Reading a nanobody interface on a rhodanese domain

The surface in question belongs to a eukaryotic rhodanese domain-containing protein, and consists of one face of a helix with the strands and loops beside it. The binder is a nanobody. Everything said here about structures and binding is computed, not measured.

Target sequence: MPPESKISAHLHSVRETIVRLDPKDAHRATQSSSSTFLIDTRPASFREKEGFIPGALIIERNVLEWRLDPTSPDSIDEARRSHFTPIVFCNEGYASTLAVQSLNSLGVKTATDLKGGFRGWKAAGLLVTISDQPKP

Starting nanobody: QVQLQESGGGLVQSGGSLRLSCAASRNIISFLNMGWYRQAPGNQRELVASIFDDGVTDYVDSVKGRFTISRDIAENTVYLQMNSLNPEDTAVYYCKGLRYTEDGIKAYWGKGTQVTVSS

The predicted pose of the binder on its target:
């Protein structure tokens, strides 16, 4: 079925030009390189409601480019490494596709996204931390 | 230049077996992951099986117990042994490899090999 909305068509087009990682591939990549990081771009409310991936860097979507562009004074230390490889994710893998496109246009050519997002990661049986635990 | 070449597809009767091969132009232990994907007409390409650089394997539920991924490092080849085939396994099967490069993680795909299971 062809997509009818312009945003759906755009997402399909962008995905032909970027690298997307299945959850188990992304997990393995973070274990194979100390310069490869999962980047949680979700609002805090999603982490509070659904949980988070342990070890992921938290950089919400609205500041992402400033934090990952190594020429920005606001960039994180990890982004200044020559082999920095961010794997960005949202909840279901739609917004992260656009985020990768944006990062690529800034010269962050190593950026990839997580296919299926946080929910895909959880559905693959990979470790998550659930923040809905009762607190004293 | 990384190249992946599949072979071993064909027509087989339901209940039969096939073995797919994927020959790589690079040492297969240099890949983070190699695996098999399949695409039936009208469907999205889906993961079937994968083997990581340390030899750990993973399978989609619908093929567990029937398919086995393996490798021969000396021959730079990854295999998919497919037993107890049924018509729903009919698809083009693609070899995929993931590698770190200076420009990040890159995916490489073969051209695909047709598997047709007749009832």
């Amino acid at each position: 079925m062809p997509p009818e909305s312009k945003i759906s068509a755009h997402l399909h087009s962008v995905r032909e030009t970027i690298v997307r990682l299945d959850p188990k591939d992304a997990h393995r990549a973070t274990q194979s390189s100390s310069s490869t990081f999962l980047i949680d771009t979700r609002p805090a409310s999603f982490r509070e409601k659904e949980g988070f991936i342990p070890g992921a860097l938290i950089i919400e979507r609205n500041v992402l480019e400033w934090r990952l562009d190594p020429t920005s004074p606001d960039s994180i230390d990890e982004a200044r490494r020559s082999h920095f490889t961010p794997i960005v994710f949202c909840n279901e893998g739609y917004a992260s596709t656009l985020a990768v496109q944006s990062l690529n246009s800034l010269g962050v050519k190593t950026a990839t996204d997580l296919k299926g997002g946080f929910r895909g990661w959880k559905a693959a049986g990979l470790l998550v931390t659930i923040s809905d635990q009762p607190k004293p | 230049q990384v190249q992946l070449q599949e072979s071993g597809g064909g027509l087989v009767q339901s209940g039969g077996s096939l073995r797919l091969s994927c020959a790589a132009s690079r040492n297969i232990i240099s890949f983070l992951n190699m695996g098999w994907y399949r695409q039936a007409p009208g469907n999205q390409r889906e993961l079937v099986a994968s083997i990581f650089d340390d030899g750990v394997t993973d399978y989609v539920d619908s093929v567990k117990g029937r398919f086995t991924i393996s490798r021969d490092i000396a021959e730079n080849t990854v295999y998919l042994q497919m037993n107890s085939l049924n018509p729903e396994d009919t698809a083009v099967y693609y070899c995929k490899g993931l590698r770190y490069t200076e420009d990040g993680i890159k995916a490489y795909w073969g051209k695909g090999t047709q598997v047709t299971v007749s009832s």

Numbering is sequential along each chain, not by an antibody scheme. Mutations are always in the binder, and each trial is compared with the parent, the best design so far. At the outset, binder CDR1 and CDR2 meet the target helix around K24, D25 and R28, CDR3 reaches toward target L21 and T85, and framework Y37 hydrogen-bonds to target D22.

Problem 1. L32 in CDR1 packs against target R28 and A29, and L98 in CDR3 against target L21 and D25. What do L32M and L98T do?

Solution. Predicted binding is greatly reduced, and no reliable placement emerges. Threonine may be too short and polar to cover target L21, though the methionine could also contribute.

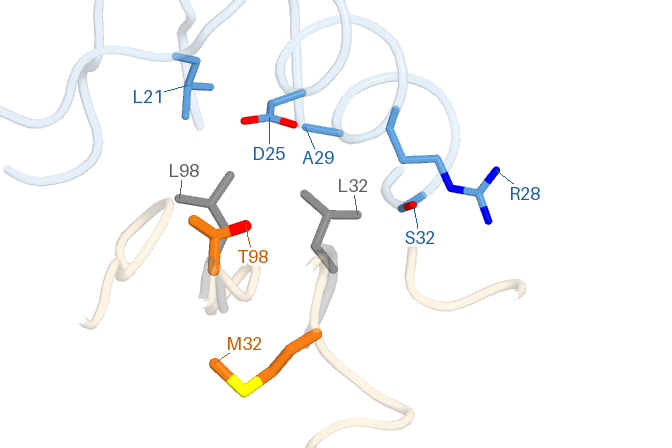
L98T and L32M, overlaid on the parent's pose near target L21, D25, R28 and A29, with old side chains gray, new ones orange and target residues blue. Only one of the repeated predictions is pictured each time, with dashes for its possible hydrogen bonds; the text follows the consensus of the predictions, so the two can differ.

Problem 2. N33 in CDR1 hydrogen-bonds to target D25, while F52 in CDR2 lies against target K24 and R28. How do N33M and F52Y fare?

Solution. The variant is a better predicted binder and becomes the parent. M33 packs against D25, and Y52 hydrogen-bonds to D25 while resting on it and R28. Binder D54 stops packing on R28. Tyrosine plausibly takes over the asparagine's polar role while keeping a ring at the interface.

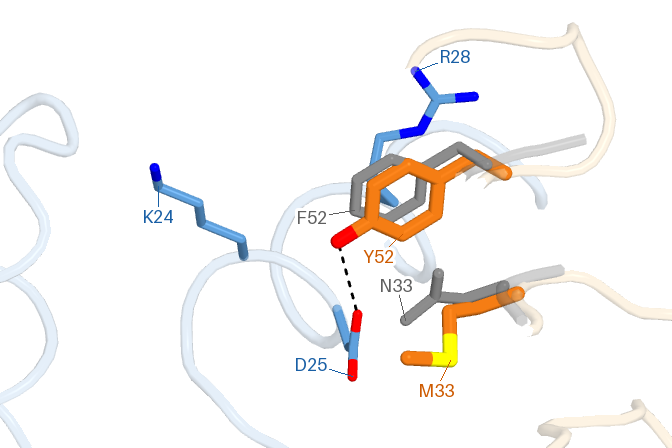
F52Y and N33M beside target K24, D25 and R28.

Problem 3. L32 rests on target R28 and A29, and V56 in CDR2 only grazes R28. What follows from L32R with V56A?

Solution. Predicted binding is sharply reduced. R32 finds no stable contact, perhaps because target R28 repels it, and A56 remains marginal. Binder Y52 stops packing on target D25, while Y100 gains packing on target A29 but loses S33 and T36.

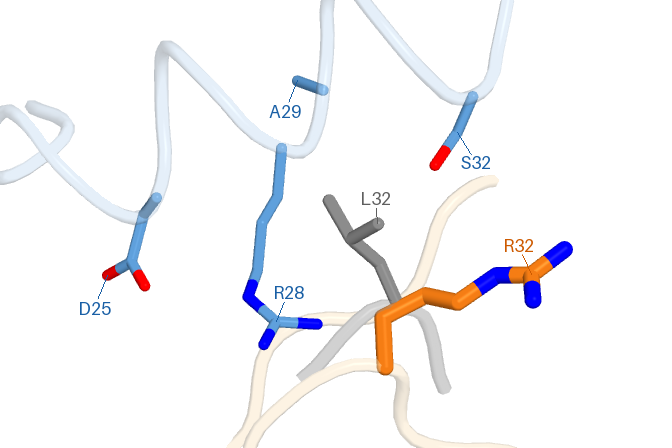
L32R near target D25, R28, A29 and S32.

Problem 4. Y52 engages target D25 and R28, and I105 in CDR3 sits against target L21 and T85. What about Y52L and I105L?

Solution. This is a poorer predicted binder. L52 keeps only R28 and L105 only L21, although binder D54 packs on R28 again. Leucine cannot supply tyrosine's hydrogen bond and branches differently from isoleucine, so either change could be responsible.

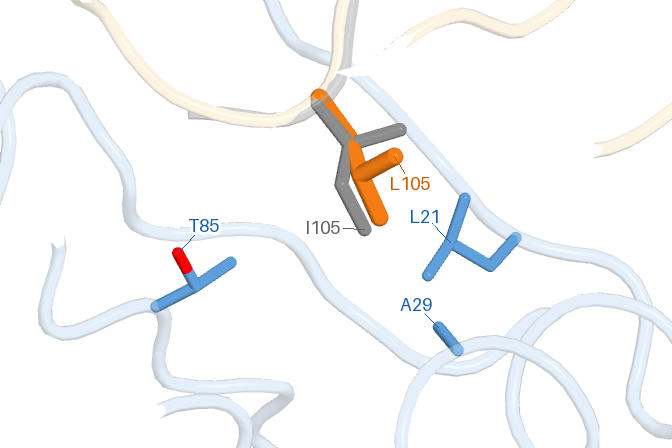
I105L beside target L21, A29 and T85.

Problem 5. Y52 bonds to target D25 and lies on R28, while G104 in CDR3 skims target T85 and T110. What is the effect of Y52N and G104S?

Solution. The pair is predicted to impair binding severely, leaving the complex without a dependable arrangement. Asparagine can hydrogen-bond but probably lacks the ring's reach and surface. Serine may also restrict the loop.

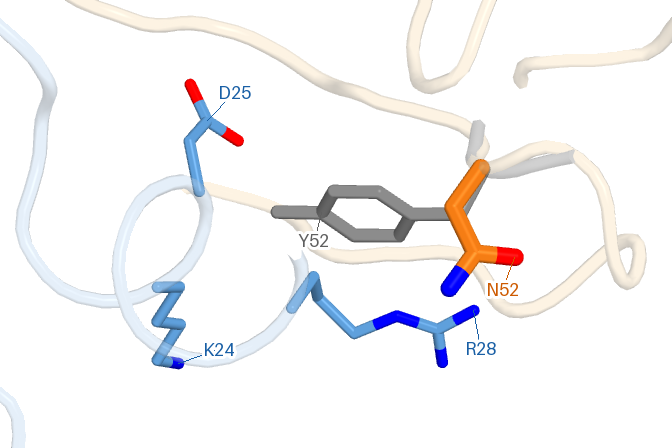
Y52N, overlaid on the parent's pose, with target K24, D25 and R28.

Problem 6. L98 covers target L21 and D25. Y100, also in CDR3, packs on target S33 and hydrogen-bonds to T36 and the A29 backbone. How do L98F and Y100G compare?

Solution. The result is a far poorer predicted binder whose position is uncertain. Glycine removes the whole side chain at 100, and phenylalanine may crowd the space at 98.

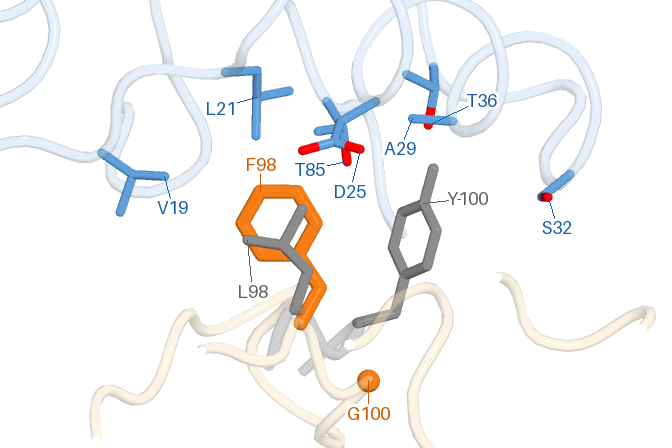
L98F and Y100G, overlaid on the parent's pose, near target L21, D25, A29 and T36.

Problem 7. M33 lies against target D25, and V56 brushes target R28. What happens with M33N and V56G?

Solution. Predicted binding is much reduced. N33 recovers its hydrogen bond to D25 and binder D54 packs on R28, but Y52 loses its hold on D25 and G56 has no lasting contact. Methionine may help seat the tyrosine, or glycine may loosen CDR2.

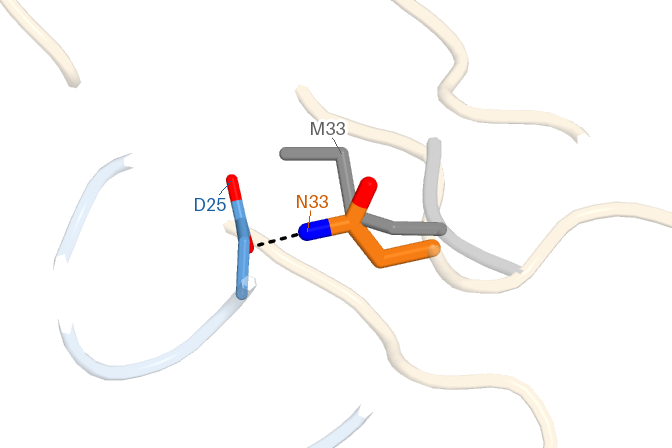
M33N beside target D25.

Problem 8. L32 contacts target R28 and A29, and D54 in CDR2 forms a salt bridge with R28. What do L32P and D54P bring?

Solution. They are predicted to impair binding greatly, and no credible docking results. Proline restricts the backbone and lacks an amide hydrogen, so it may distort either loop facing R28.

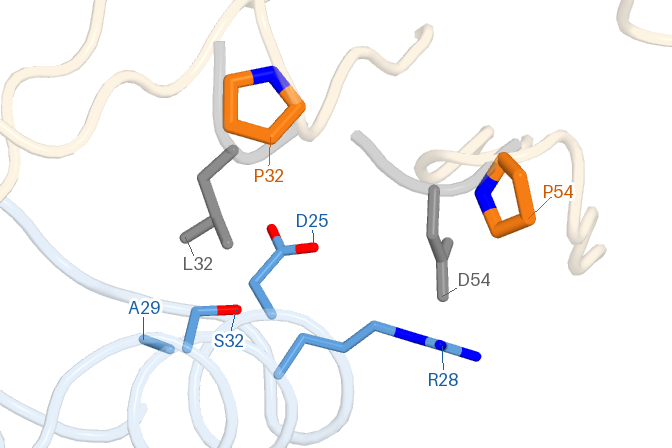
L32P and D54P near target D25, R28, A29 and S32.

Problem 9. Y52 meets target D25 and R28, and Y100 meets target A29, S33 and T36. How does the design respond to Y52R and Y100E?

Solution. It becomes a much poorer predicted binder, with no trustworthy orientation. Arginine might seem to suit D25, but target K24 and R28 are close by. Glutamate, meanwhile, replaces a ring with a charge that has no obvious partner.

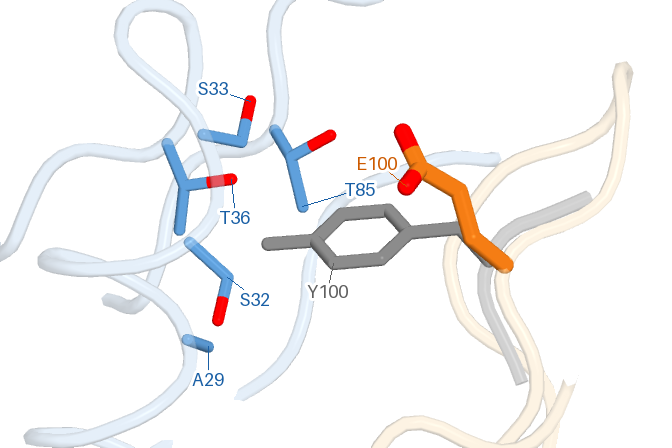
Y100E, overlaid on the parent's pose, near target A29, S32, S33 and T36.

Problem 10. G104 lightly touches target T85 and T110, and I105 packs against target L21 and T85. What comes of G104N and I105S?

Solution. Predicted binding is strongly reduced, and the placement is unresolved. Serine probably leaves L21 poorly covered, while asparagine adds bulk where the parent has no side chain.

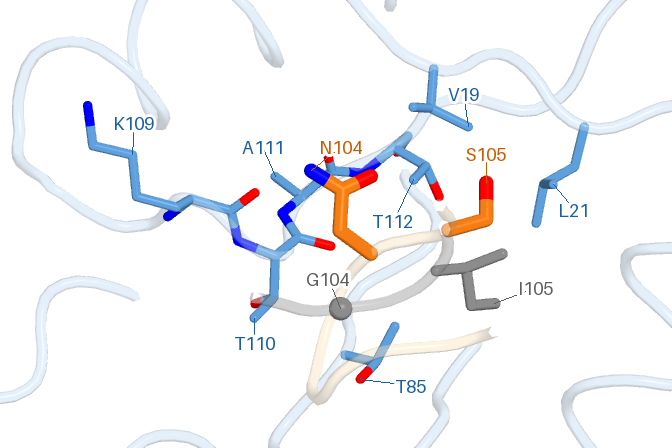
I105S and G104N, overlaid on the parent's pose, near target L21, T85 and T110.

Problem 11. In this parent, D53 in CDR2 makes only glancing contact with target R28 and S32, as G104 does with target T85 and T110. What do D53G and G104K change?

Solution. The variant is a far poorer predicted binder. K104 gains packing on T110 and G53 has no consistent contact, which hardly explains so large a drop. Altered loop shapes, or lysine's charge near target K109, might.

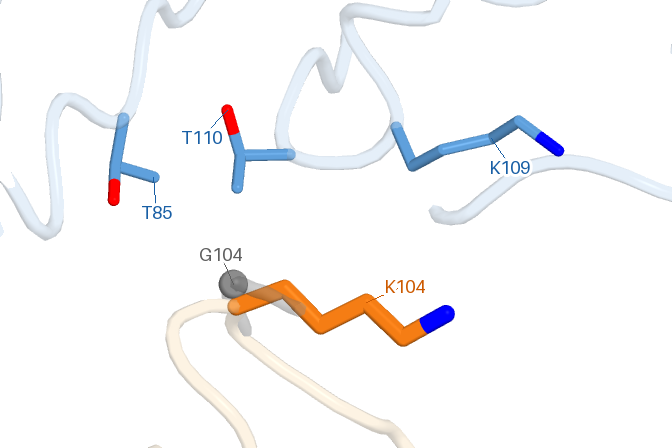
G104K beside target T85, K109 and T110.

Problem 12. M33 packs on target D25, and D54 pairs with target R28. How do M33R and D54W turn out?

Solution. Together they are predicted to impair binding heavily, and the nanobody has no well-defined seat. Arginine could in principle pair with D25, but these large side chains may not fit against the helix.

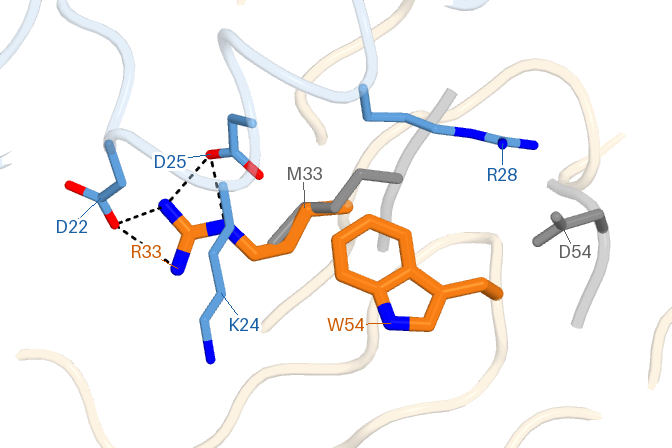
M33R and D54W near target D22, K24, D25 and R28.

Problem 13. L32 lies on target R28 and A29, while Y100 packs on target S33 and hydrogen-bonds to T36 and the A29 backbone. What about L32F and Y100F?

Solution. Predicted binding is improved, and both mutations pass into the parent. F32 packs on A29, and F100 on target A29, S32 and S33. The tyrosine's hydrogen bonds are evidently dispensable in this combination. These small target side chains probably leave room for flat rings to lie close.

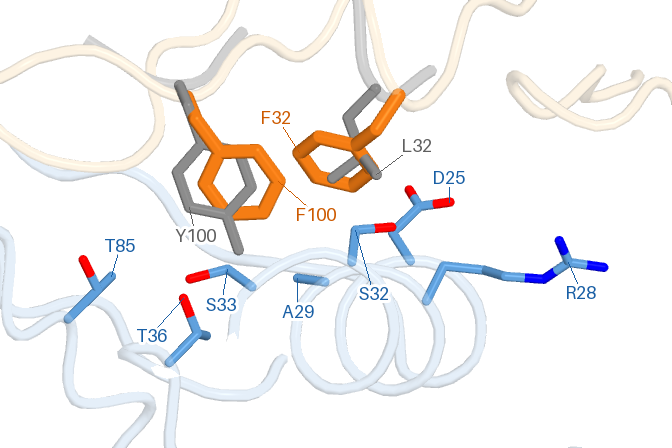
Y100F and L32F near target R28, A29, S32 and S33.

Problem 14. M33 rests against target D25, and I105 against target L21 and T85. What results from M33K and I105H?

Solution. Predicted binding is drastically reduced, with no convincing arrangement of the complex. Lysine may be drawn to D25 yet repelled by target K24 and R28, and polar histidine is probably a poor match for L21.

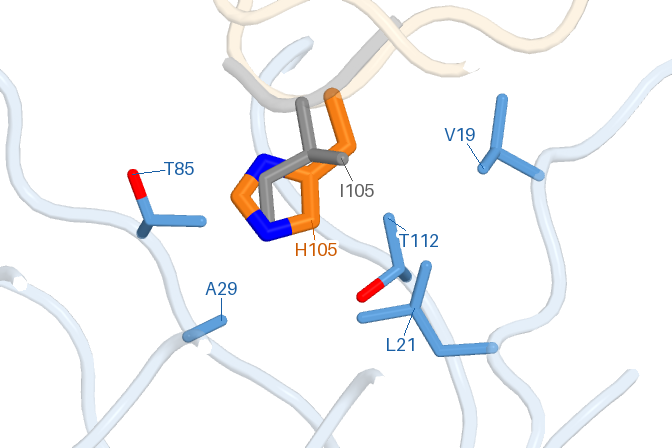
I105H near target V19, L21 and T85.

Problem 15. G104 grazes target T85 and T110, and A107 in CDR3 just reaches target V19. How do G104L and A107F fare?

Solution. This is a much poorer predicted binder, again of uncertain placement. Every replacement of G104 has accompanied a large loss, suggesting that the loop needs glycine's small size or flexibility, though none is tested alone.

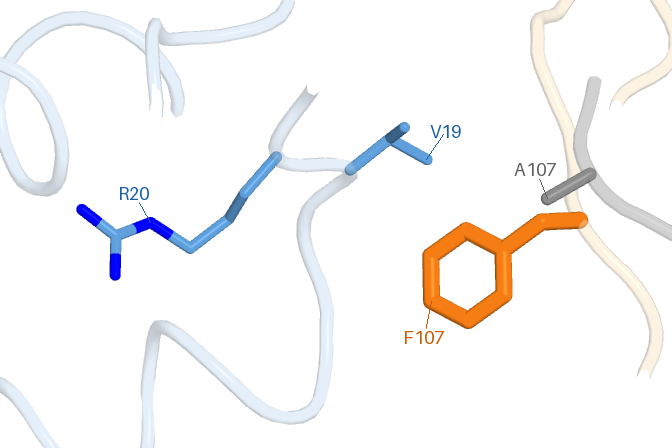
A107F beside target V19 and R20.

Problem 16. D54 forms a salt bridge with target R28. D58, also in CDR2, packs against target K24 and forms a salt bridge with it. What do D54N and D58N do?

Solution. The pair is predicted to improve binding and is kept. Both salt bridges disappear: N54 packs on R28, and N58 scarcely reaches K24. Binder Y52, however, gains packing on K24 and hydrogen bonds to the backbone of K24 and D25. Exposed salt bridges often contribute little, and giving them up may let the tyrosine settle closer.

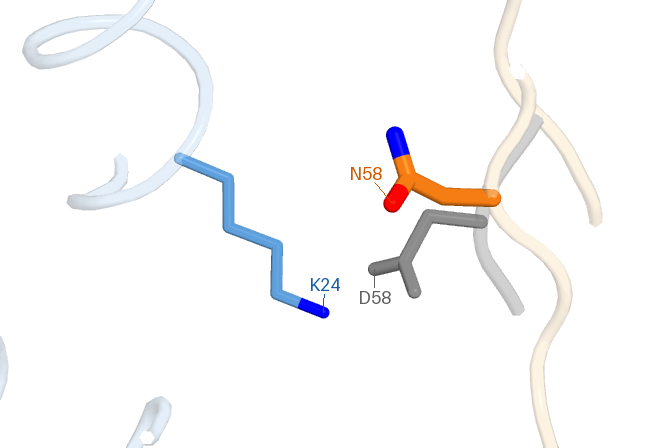
D58N beside target K24.

The best design overall carries L32F, N33M, F52Y, D54N, D58N and Y100F. It is a far better predicted binder than the start, and its interface is modelled with confidence.

Final nanobody: QVQLQESGGGLVQSGGSLRLSCAASRNIISFFMMGWYRQAPGNQRELVASIYDNGVTNYVDSVKGRFTISRDIAENTVYLQMNSLNPEDTAVYYCKGLRFTEDGIKAYWGKGTQVTVSS

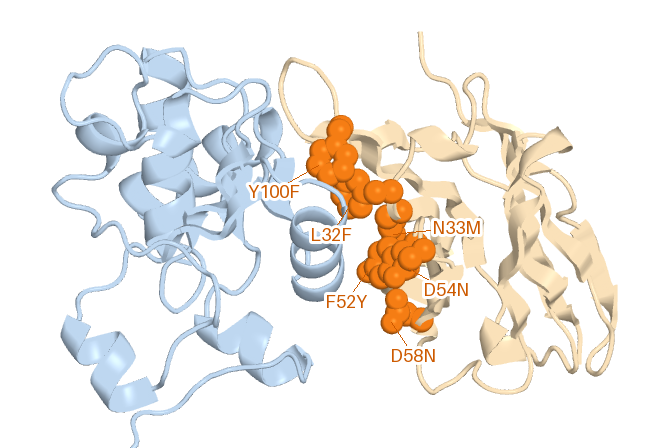
The final complex, with the target pale blue, the binder pale orange and the side chains that differ from the start as orange spheres.

What does this target want? Since mutations come in pairs, individual preferences are inferences. The predictions favor tyrosine at binder position 52, packing along target K24, D25 and R28 and hydrogen-bonding to the D25 side chain and the helix backbone, with M33 also against D25. They favor phenylalanine at 32, over target R28 and A29, and at 100, over target A29, S32 and S33. Aliphatic L98 and I105 cover target L21, with I105 extending to T85.

In the final model, binder D53 forms a salt bridge with target R28 and a hydrogen bond to S32, while neutral asparagines serve at 54 and 58. The predictions weigh against positive charges at binder positions 32, 33 and 52, prolines in the contacting loops, replacing G104, and trading the central rings or aliphatic side chains for small or polar ones.